Engineer: The target is acyl carrier protein from Eubacteriales: MTFEELKSLIAENLSVDEEKITPEAKLIDDLEADSLSIVELHMAIEDEAGVSIPDEEIEKLVTVQDVMDAITRHQA

The starting binder is an antibody Fv: VH: QVQLVQSGAEVKKPGASVKVSCKASGYTSSFRAINWVRQAPGQGLEWMGWIRRENGDTNYAQKVQGRVTMTADTSTSTAYMDLRSLRSDDTAVYYCARTPTYARDGAKSVWGQGTTVTVSS VL: DIVMTQTPLSLSVTPGQPASISCKSSQSVVKRYGITLLYWYLQKPGQPPQLLIYKASERLSGVPDRFSGSGSGTDFTLKISRVEAEDVGIYYCMQSAQSSLTFGQGTKVEIK

A model of the two together, with the target as the first chain:
């Protein structure tokens, strides 16, 4: 999954403009994710990227780049 | 708003192949996973498989395994379904569709308009 | 693959009366965090399927409140509290809890 693909997925799942989705953007503080939207995003990422990411790892992710790094760790 | 636009109707003879295209157009240009679903006349919906990315990230229904190839061109946001060794019971409307999202406001179902493939001798 | 079984396969309803459609899955369709990946579609004549219900019980925006989904685990129900002429078509349940998607056989709803 590329960053552009992840950006599109985040925009759709969180209902935010793609221009707000930078590597440094914080899912909660900047993109206004709540706990339900994080859960839904986790599942969408697993389905679209074909990865399995543990729940406790998702809970520690803060930024969009953290999400991208987690995807990369689980795709290799 | 995203739309899926499919290629036009096809008439084929048994043993031929057909390749159906599905182009995403609208607000976002990023490629998304595409499912292929067919419906024979008077019958229910039958899932054929999905493609998530270019170069073989696919899953095929067992009934069509070995006869189907799904490909994508992410630069044009277009998915393709190639069905080979056609039989008369492959006569159907073929749909492409995105997997429904999980987000409350984003749980949108996006289906192509359908492509009629008729296989007759 | 998860097999989805709908009953009845055909339903003829007097206008204004309720309708109920059962969908049973061969395995649980509950995924991470207890989220149920069960969907209901309506296919009107000559149209692609339209999503009505997601997560077993959540109505899509614009779907009338006479449609309700319920159930958990492997047993699901779609109810139409008062069937109207525009509700005619074939209803499908679908699951996405595994890597393959599977549909029920469909339930044709007609007005008698």
């Amino acid at each position: 999954m590329t960053f552009e693909e992840l950006k599109s997925l985040i925009a759709e799942n969180l209902s935010v403009d793609e221009e707000k989705i930078t590597p440094e953007a914080k899912l909660i503080d900047d993109l206004e994710a709540d706990s339900l939207s994080i859960v839904e995003l986790h599942m969408a990422i697993e389905d679209e990227a074909g990865v399995s990411i543990p729940d406790e790892e998702i809970e520690k992710l803060v930024t969009v780049q953290d999400v991208m790094d987690a995807i990369t760790r689980h795709q290799a | 708003q995203v739309q899926l636009v499919q290629s036009g109707a096809e008439v084929k003879k048994p043993g031929a192949s057909v390749k159906v295209s599905c182009k995403a157009s609208g607000y976002t240009s990023s490629f998304r996973a595409i499912n292929w679903v067919r419906q024979a006349p008077g019958q229910g919906l039958e899932w054929m498989g999905w493609i998530r990315r270019e170069n073989g990230d696919t899953n095929y229904a067992q009934k069509v395994q070995g006869r189907v190839t799904m490909t994508a061109d992410t630069s044009t946001s277009t998915a393709y379904m190639d069905l080979r060794s056609l039989r008369s019971d492959d006569t159907a409307v073929y749909y492409c569709a995105r997997t429904p999202t999980y987000a409350r406001d984003g749980a949108k179902s996006v289906w192509g308009q359908g492509t009629t493939v008729t296989v007759s001798s | 693959d998860i097999v989805m079984t709908q009953t009845p396969l055909s339903l003829s309803v007097t206008p204004g009366q309720p309708a109920s459609i059962s969908c049973k899955s061969s395995q649980s369709v509950v995924k991470r965090y207890g989220i149920t990946l069960l969907y209901w579609y309506l296919q009107k004549p000559g149209q692609p399927p339209q999503l009505l219900i997601y997560k077993a019980s959540e109505r899509l925006s614009g779907v009338p409140d006479r449609f309700s989904g319920s159930g958990s685990g492997t047993d699901f129900t779609l109810k139409i509290s008062r069937v109207e002429a525009e509700d005619v078509g074939i209803y499908y349940c679908m699951q996405s809890a595994q890597s393959s998607l599977t549909f029920g056989q469909g339930t044709k709803v007609e007005i008698k």

Where does it sit?

Analyst: Every structure and binding outcome here is a prediction, with no experimental measurement behind it. H: and L: mark the binder's heavy and light chains, each numbered sequentially, and target residues have no prefix.

The Fv covers an acidic, mostly helical surface. H:Arg32 and H:Arg98 form salt bridges with Glu12, L:Arg32 with Glu46 and Asp55, L:Lys31 with Asp47, and L:Lys55 with Glu40. Amid these charges, Met43 offers a nonpolar surface to H:Tyr102 and CDR-L1.

Engineer: What does H:R98N do in CDR-H3?

Analyst: Predicted affinity decreases, so the starting design remains the incumbent. H:Arg98 pairs with Glu12, and asparagine is shorter and uncharged. Loss of that salt bridge is the likely cost, although the variant cannot be placed reliably on the target.

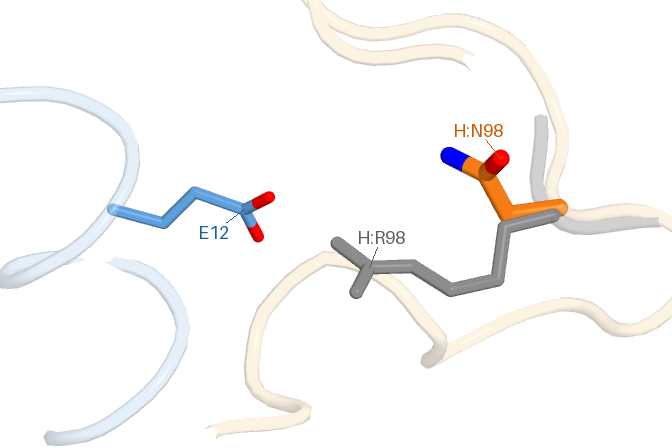
H:R98N near Glu12, with the variant laid onto the earlier pose, the old side chain gray, the new one orange and the target blue. Each close-up shows one of several predicted models, with close polar atoms joined by dashes; the text follows the consensus of the predictions, so the two can differ.

Engineer: And H:R32W, in CDR-H1?

Analyst: The modelled interface deteriorates, and the swap is dropped. H:Arg32 hydrogen-bonds to Ser8, rests against Leu9 and pairs with Glu12. The tryptophan's contacts are uncertain, but its large, rigid ring may fit poorly where a flexible chain lies along the helix.

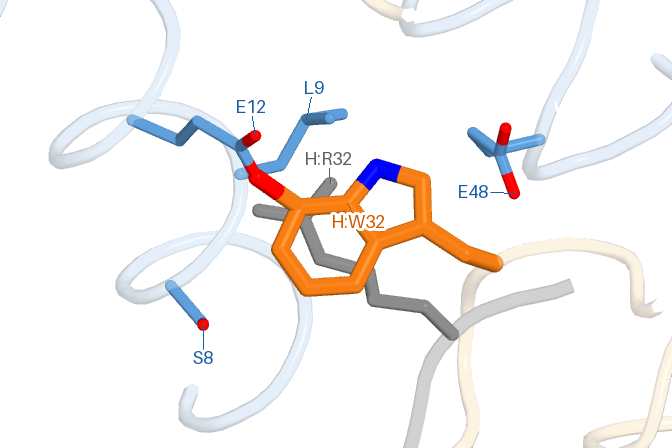
H:R32W beside Ser8, Leu9, Glu12 and Glu48.

Engineer: How does H:T99K fare?

Analyst: Predicted affinity increases, and this variant becomes the incumbent. H:Thr99 in CDR-H3 has no lasting contact with the target, whereas lysine forms a salt bridge with Asp47. Its reach and positive charge seem to outweigh the accompanying loss of packing between L:Leu37 and Met43.

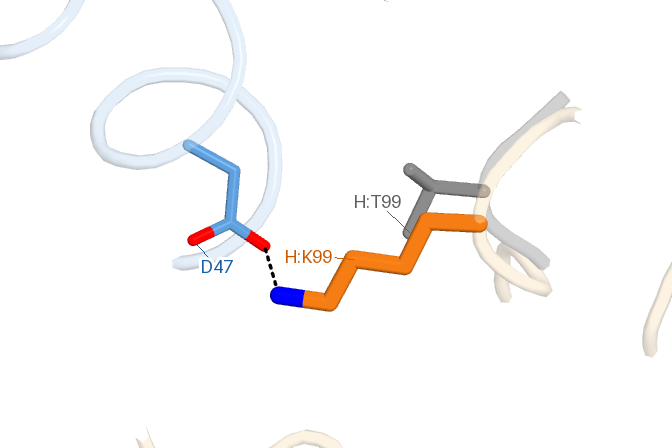
H:T99K beside Asp47.

Engineer: What about L:K31Y together with L:R32S?

Analyst: The pair is predicted to destabilize the complex greatly and is not kept. In the incumbent's CDR-L1, L:Lys31 only grazes Asp47, while L:Arg32 lies against His42 and Met43 and bridges to Glu46 and Asp55. No dependable pose emerges for the variant. The arginine looks like the greater loss, but both swaps remove positive charge and their effects cannot be separated.

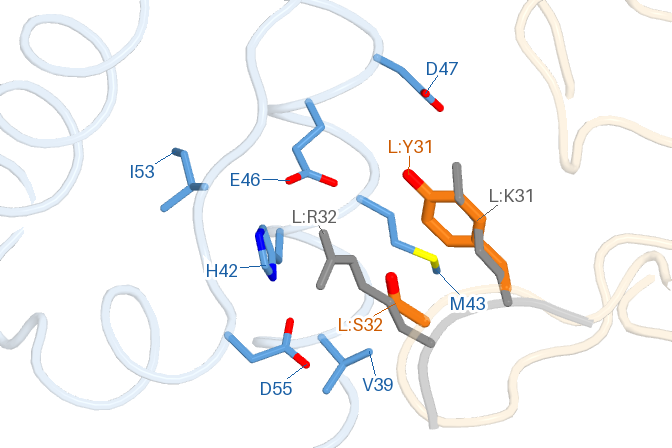
L:K31Y and L:R32S laid onto the earlier pose, near His42, Met43, Glu46, Asp47 and Asp55.

Engineer: What happens with H:D105T?

Analyst: Predicted affinity is essentially unchanged, so the incumbent stays. H:Asp105 in CDR-H3 hydrogen-bonds to Ser15, and threonine makes no persistent contact. Meanwhile the backbone of H:Tyr102 gains a hydrogen bond to Asn13, and H:Arg104 gains bonds to the backbones of Leu14 and Leu31, which may compensate.

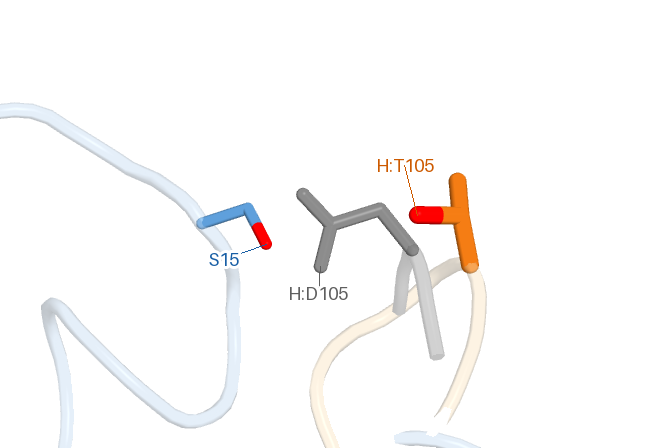
H:D105T beside Ser15.

Engineer: How does H:R32L compare?

Analyst: The modelled interface holds about level, and arginine is retained. Leucine gives up the hydrogen bonds to Ser8 and the bridge to Glu12, but nestles against Glu5, Ser8, Leu9 and Glu48. H:Arg98 also picks up a salt bridge with Glu48, and H:Thr101 meets Glu12. Packing, helped by these neighbours, can apparently stand in for charge here.

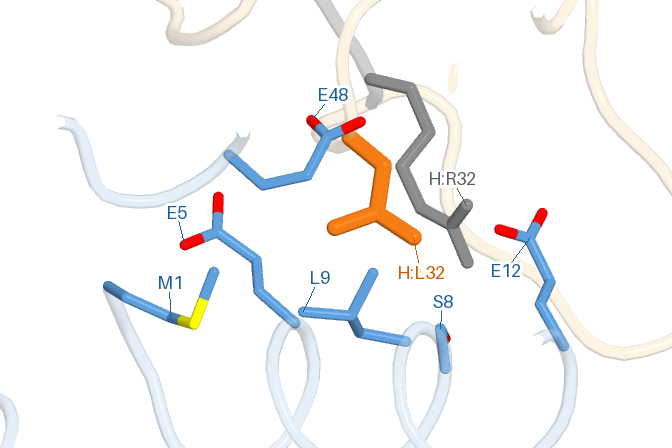
H:R32L among Glu5, Ser8, Leu9, Glu12 and Glu48.

Engineer: And H:K99H?

Analyst: Predicted affinity decreases, so lysine stays. Histidine still touches Asp47 but forms no salt bridge, as expected of a shorter, mostly neutral side chain. In CDR-H2, H:Arg52 also loses its packing against Glu48, and H:Arg53 its bond to the Ala49 backbone. This supports the idea that position 99 benefits from charge more than from mere contact.

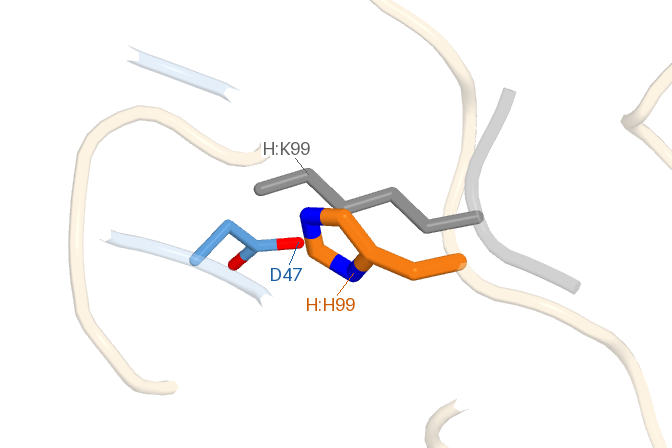
H:K99H beside Asp47.

Engineer: What comes of combining H:E54S and H:Y102F?

Analyst: The modelled interface improves, and both swaps enter the incumbent. H:Glu54 in CDR-H2 has no stable partner, while serine hydrogen-bonds to the Glu48 backbone and removes a negative charge near an acidic surface. In CDR-H3, H:Tyr102 leans on Glu40; phenylalanine keeps that contact, adds Met43 and bonds through its backbone to Asn13.

Nearby, H:Phe31 meets Glu5, the H:Thr28 backbone bonds to Ser8, H:Arg32 trades its bonds to Ser8 for Asn13, and H:Arg53 releases the Ala49 backbone. Reduced repulsion and better nonpolar packing are both plausible, and neither swap can take the credit alone.

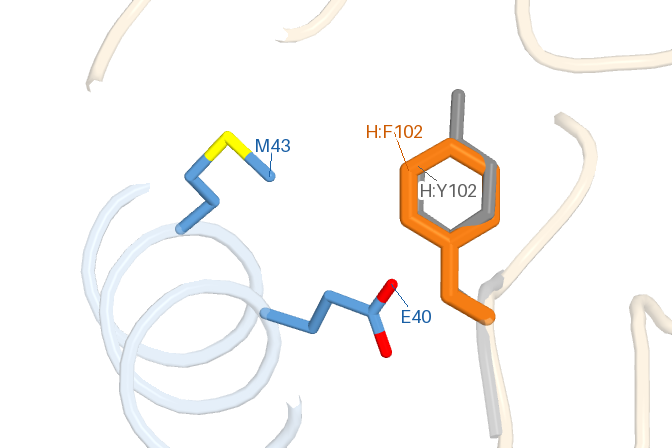
H:Y102F beside Glu40 and Met43.

Engineer: What about H:R104Y with L:Y33W?

Analyst: Predicted affinity decreases sharply, and neither is kept. H:Arg104 in CDR-H3 bonds backbone to backbone with Asn13, lies against Leu14 and hydrogen-bonds to the backbones of Leu14, Leu31 and Glu32. L:Tyr33 contacts Val39 and bonds to Asp55. The variant's placement is unresolved. Tyrosine probably cannot reproduce arginine's spread of hydrogen-bond donors, and tryptophan lacks tyrosine's hydroxyl, so either could be responsible.

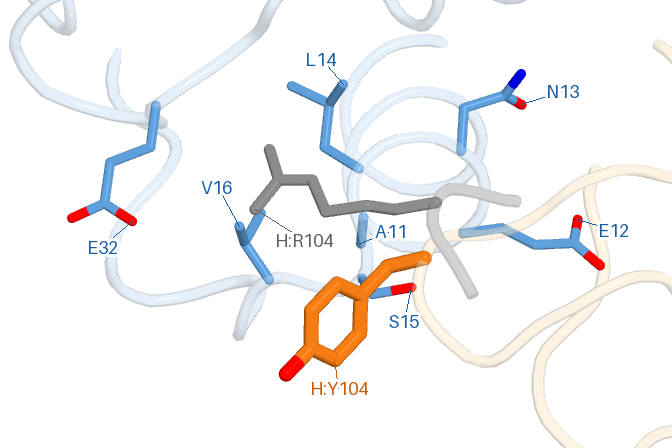
H:R104Y laid onto the earlier pose, near Asn13, Leu14, Ser15 and Glu32.

Engineer: And H:R98T plus H:K99E?

Analyst: The modelled interface deteriorates severely, leaving the incumbent in place. The swaps remove the side chains that pair with Glu12 and Asp47, and the variant has no trustworthy pose. Glutamate would also bring a negative charge toward Asp47, so repulsion may compound the lost attraction.

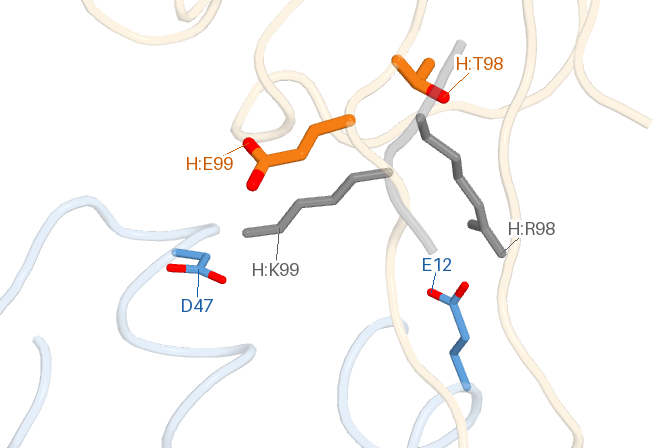
H:R98T and H:K99E with Glu12 and Asp47.

Engineer: How do H:R32H and L:T36I do together?

Analyst: Predicted affinity stays about the same, and the pair is not adopted. H:Arg32 touches Leu9 and Glu48, bridges to Glu12 and bonds to Asn13. Histidine keeps the Glu48 contact and hydrogen-bonds to Glu12, which appears sufficient even though H:Thr28 loses its bond to Ser8. Neither L:Thr36 nor L:Ile36 engages the target consistently.

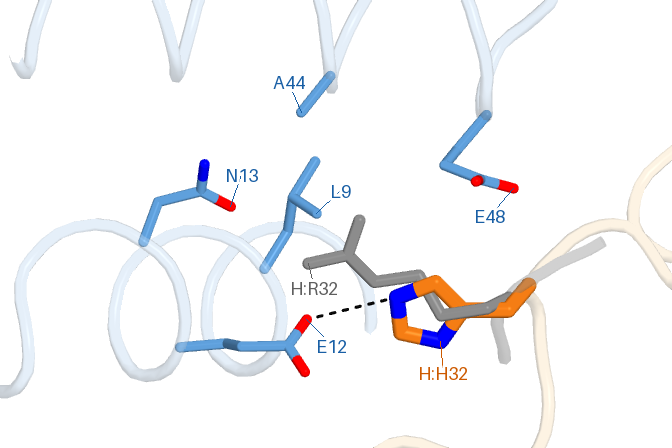
H:R32H among Leu9, Glu12, Asn13 and Glu48.

Engineer: What is the effect of H:R52N with H:D105H?

Analyst: They are predicted to destabilize the complex and are set aside. H:Arg52 bonds to the Asp47 backbone and stretches across Glu48, Ala49 and Gly50. Asparagine bonds only to the Glu48 backbone, while H:Ser54 loses its own bond there. H:His105 gives up the bond to Ser15. Since H:D105T loses that bond without a net cost, position 52 is the likelier cause, though histidine may bring its own penalty.

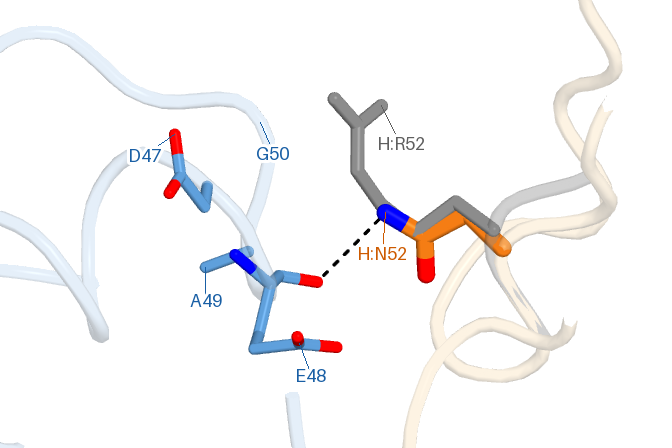
H:R52N beside Asp47, Glu48, Ala49 and Gly50.

Engineer: What does H:R104H do on its own?

Analyst: Predicted affinity decreases steeply, so arginine remains. Histidine still touches Leu14, and its backbone bonds to Glu40, but the hydrogen bonds to the backbones of Asn13, Leu14, Leu31 and Glu32 disappear. Arginine's length and guanidinium group suit backbone carbonyls, and this single swap suggests that the network is an important anchor.

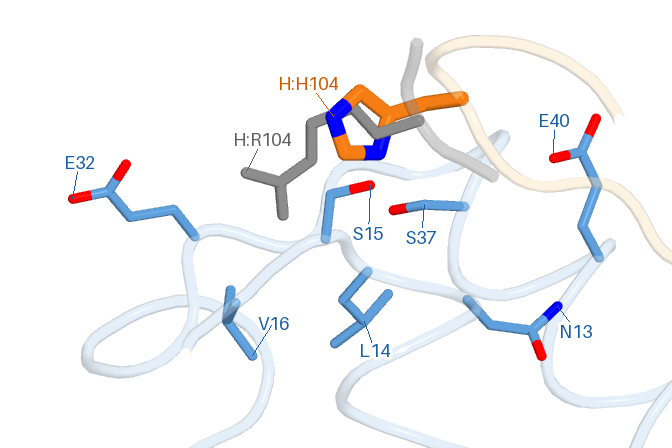
H:R104H near Asn13, Leu14, Glu32 and Glu40.

Engineer: And H:A33T?

Analyst: It is predicted to stabilize the complex and joins the incumbent. H:Ala33 in CDR-H1 bonds to Glu48 through its backbone. Threonine preserves that bond and adds its hydroxyl as a donor to the same residue. That gain, for little extra bulk, seems to outweigh the lost bonds from H:Thr28 to Ser8 and from H:Arg32 to Asn13.

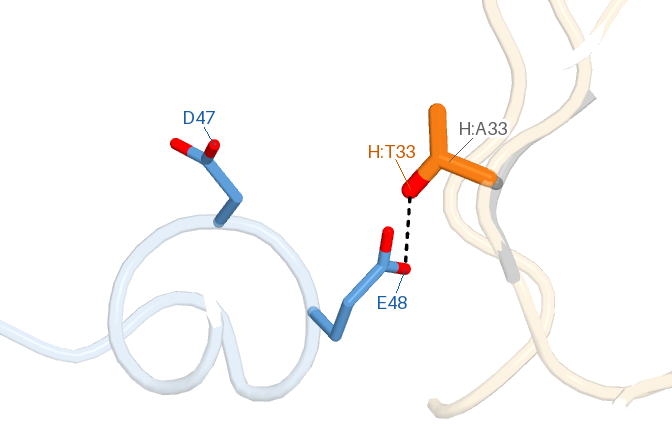
H:A33T beside Asp47 and Glu48.

Engineer: How about H:F102Q?

Analyst: The modelled interface deteriorates greatly, and phenylalanine stays. H:Phe102 sits against Glu40 and Met43, with its backbone bonded to Asn13. With glutamine the binder shifts, the new side chain meets Asp34 and Ser37 instead, and H:Lys108 loses touch with Glu12. An aromatic ring here probably helps seat the whole Fv in a way a flexible polar chain cannot.

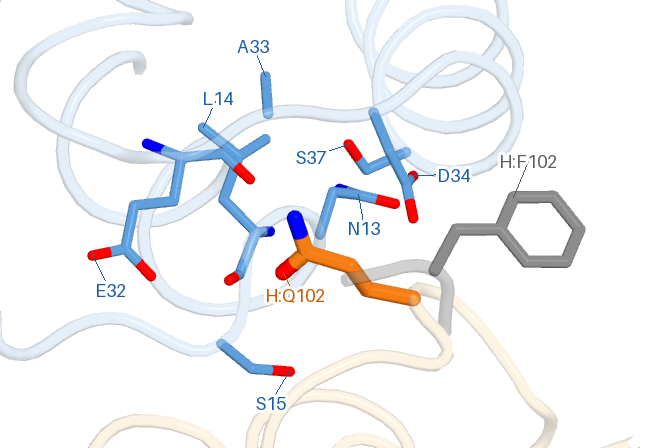
H:F102Q near Asn13, Asp34 and Ser37, with the old binder laid onto the new pose.

Engineer: What follows from H:R98H with L:K55N?

Analyst: Predicted affinity decreases by a wide margin, so both are dropped. H:Arg98 pairs with Glu12, and L:Lys55 in CDR-L2 with Glu40; neither replacement keeps a steady hold on the target. H:Phe31 also takes over the Leu9 contact from H:Arg32. Losing charge pairs at separate parts of the site is the likely explanation, with each swap's share unknown.

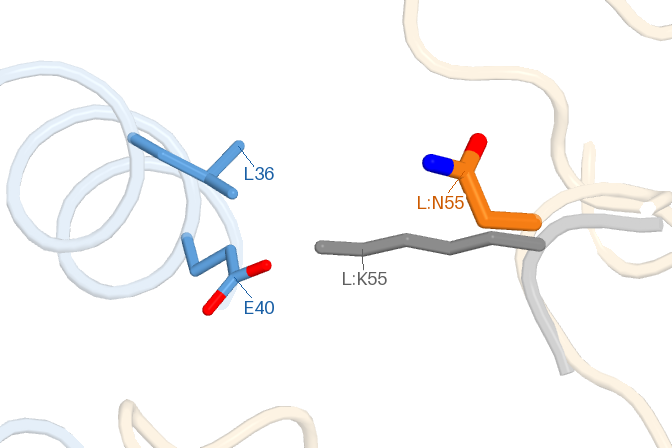
L:K55N beside Leu36 and Glu40.

Engineer: And H:T33W?

Analyst: This swap is predicted to destabilize the complex strongly, and threonine is retained. H:Thr33 holds Glu48 through both backbone and hydroxyl, while the variant yields no reliable arrangement. Alanine also lacks the hydroxyl yet supports a defined pose, so tryptophan's bulk is probably the main problem.

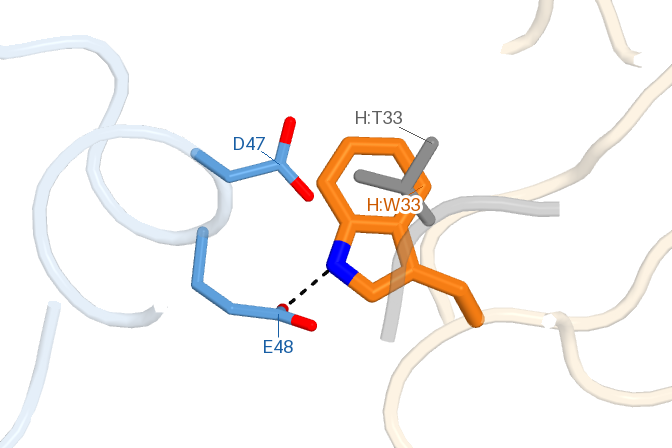
H:T33W beside Asp47 and Glu48.

Engineer: What about H:R32T with L:R32Y?

Analyst: The modelled interface deteriorates sharply, and the incumbent stands. H:Arg32 contacts Leu9, Glu48 and Glu12, whereas threonine merely brushes Asp47. L:Arg32 rests on His42 and bridges to Glu46 and Asp55; tyrosine instead bonds to His42 and lies against Val39, Asp55, Ile58 and Glu59.

The binder moves, bringing H:Arg104 to Ser15, L:Lys31 to Asp55 and L:Tyr33 to Ser35, but breaking the bonds from H:Thr33 to Glu48 and from H:Arg52 to the Asp47 backbone. The new contacts apparently fail to repay those losses, though neither swap can be singled out.

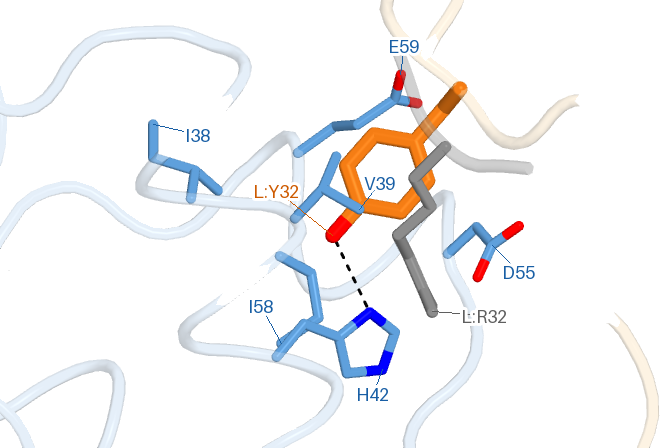
L:R32Y near Val39, His42, Asp55, Ile58 and Glu59, with the old binder laid onto the new pose.

Engineer: Which variant ranks highest overall?

Analyst: The one carrying H:A33T, H:E54S, H:T99K and H:Y102F. Its predicted affinity is far above the starting design's, and its interface is modelled with confidence. Its sequence is: VH: QVQLVQSGAEVKKPGASVKVSCKASGYTSSFRTINWVRQAPGQGLEWMGWIRRSNGDTNYAQKVQGRVTMTADTSTSTAYMDLRSLRSDDTAVYYCARKPTFARDGAKSVWGQGTTVTVSS VL: DIVMTQTPLSLSVTPGQPASISCKSSQSVVKRYGITLLYWYLQKPGQPPQLLIYKASERLSGVPDRFSGSGSGTDFTLKISRVEAEDVGIYYCMQSAQSSLTFGQGTKVEIK

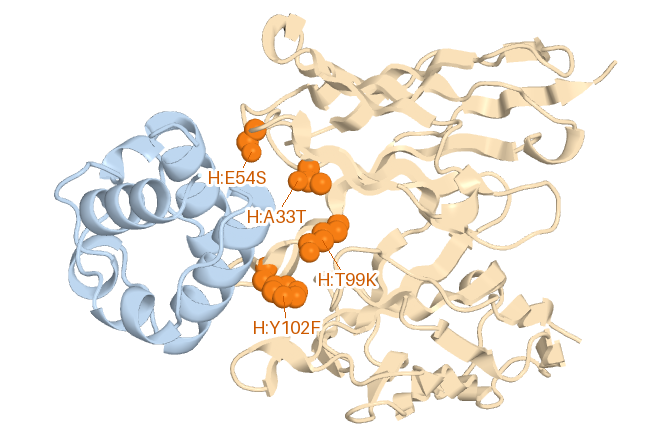
The whole final complex, with the target pale blue, the binder pale orange and the side chains that differ from the start as orange spheres.

Engineer: So what does this target want from a binder?

Analyst: The predictions favor long, positive side chains facing its acids: H:Arg98 at Glu12, H:Lys99 at Asp47, and H:Arg104 at Glu32 and the nearby backbone. L:Arg32 at Glu46 and Asp55, L:Lys55 at Glu40 and H:Arg52 along Asp47 and Glu48 also look valuable, although that evidence comes from paired swaps.

They also favor an aromatic ring, H:Phe102, against Glu40 and Met43, and small hydroxyl residues, H:Thr33 and H:Ser54, around Glu48. There is latitude at H:Arg32, where leucine or histidine does about as well, and at H:Asp105, which tolerates threonine.

They argue against tryptophan at heavy-chain positions 32 and 33, glutamine in place of H:Phe102, and shortening, neutralizing or reversing the charged anchors.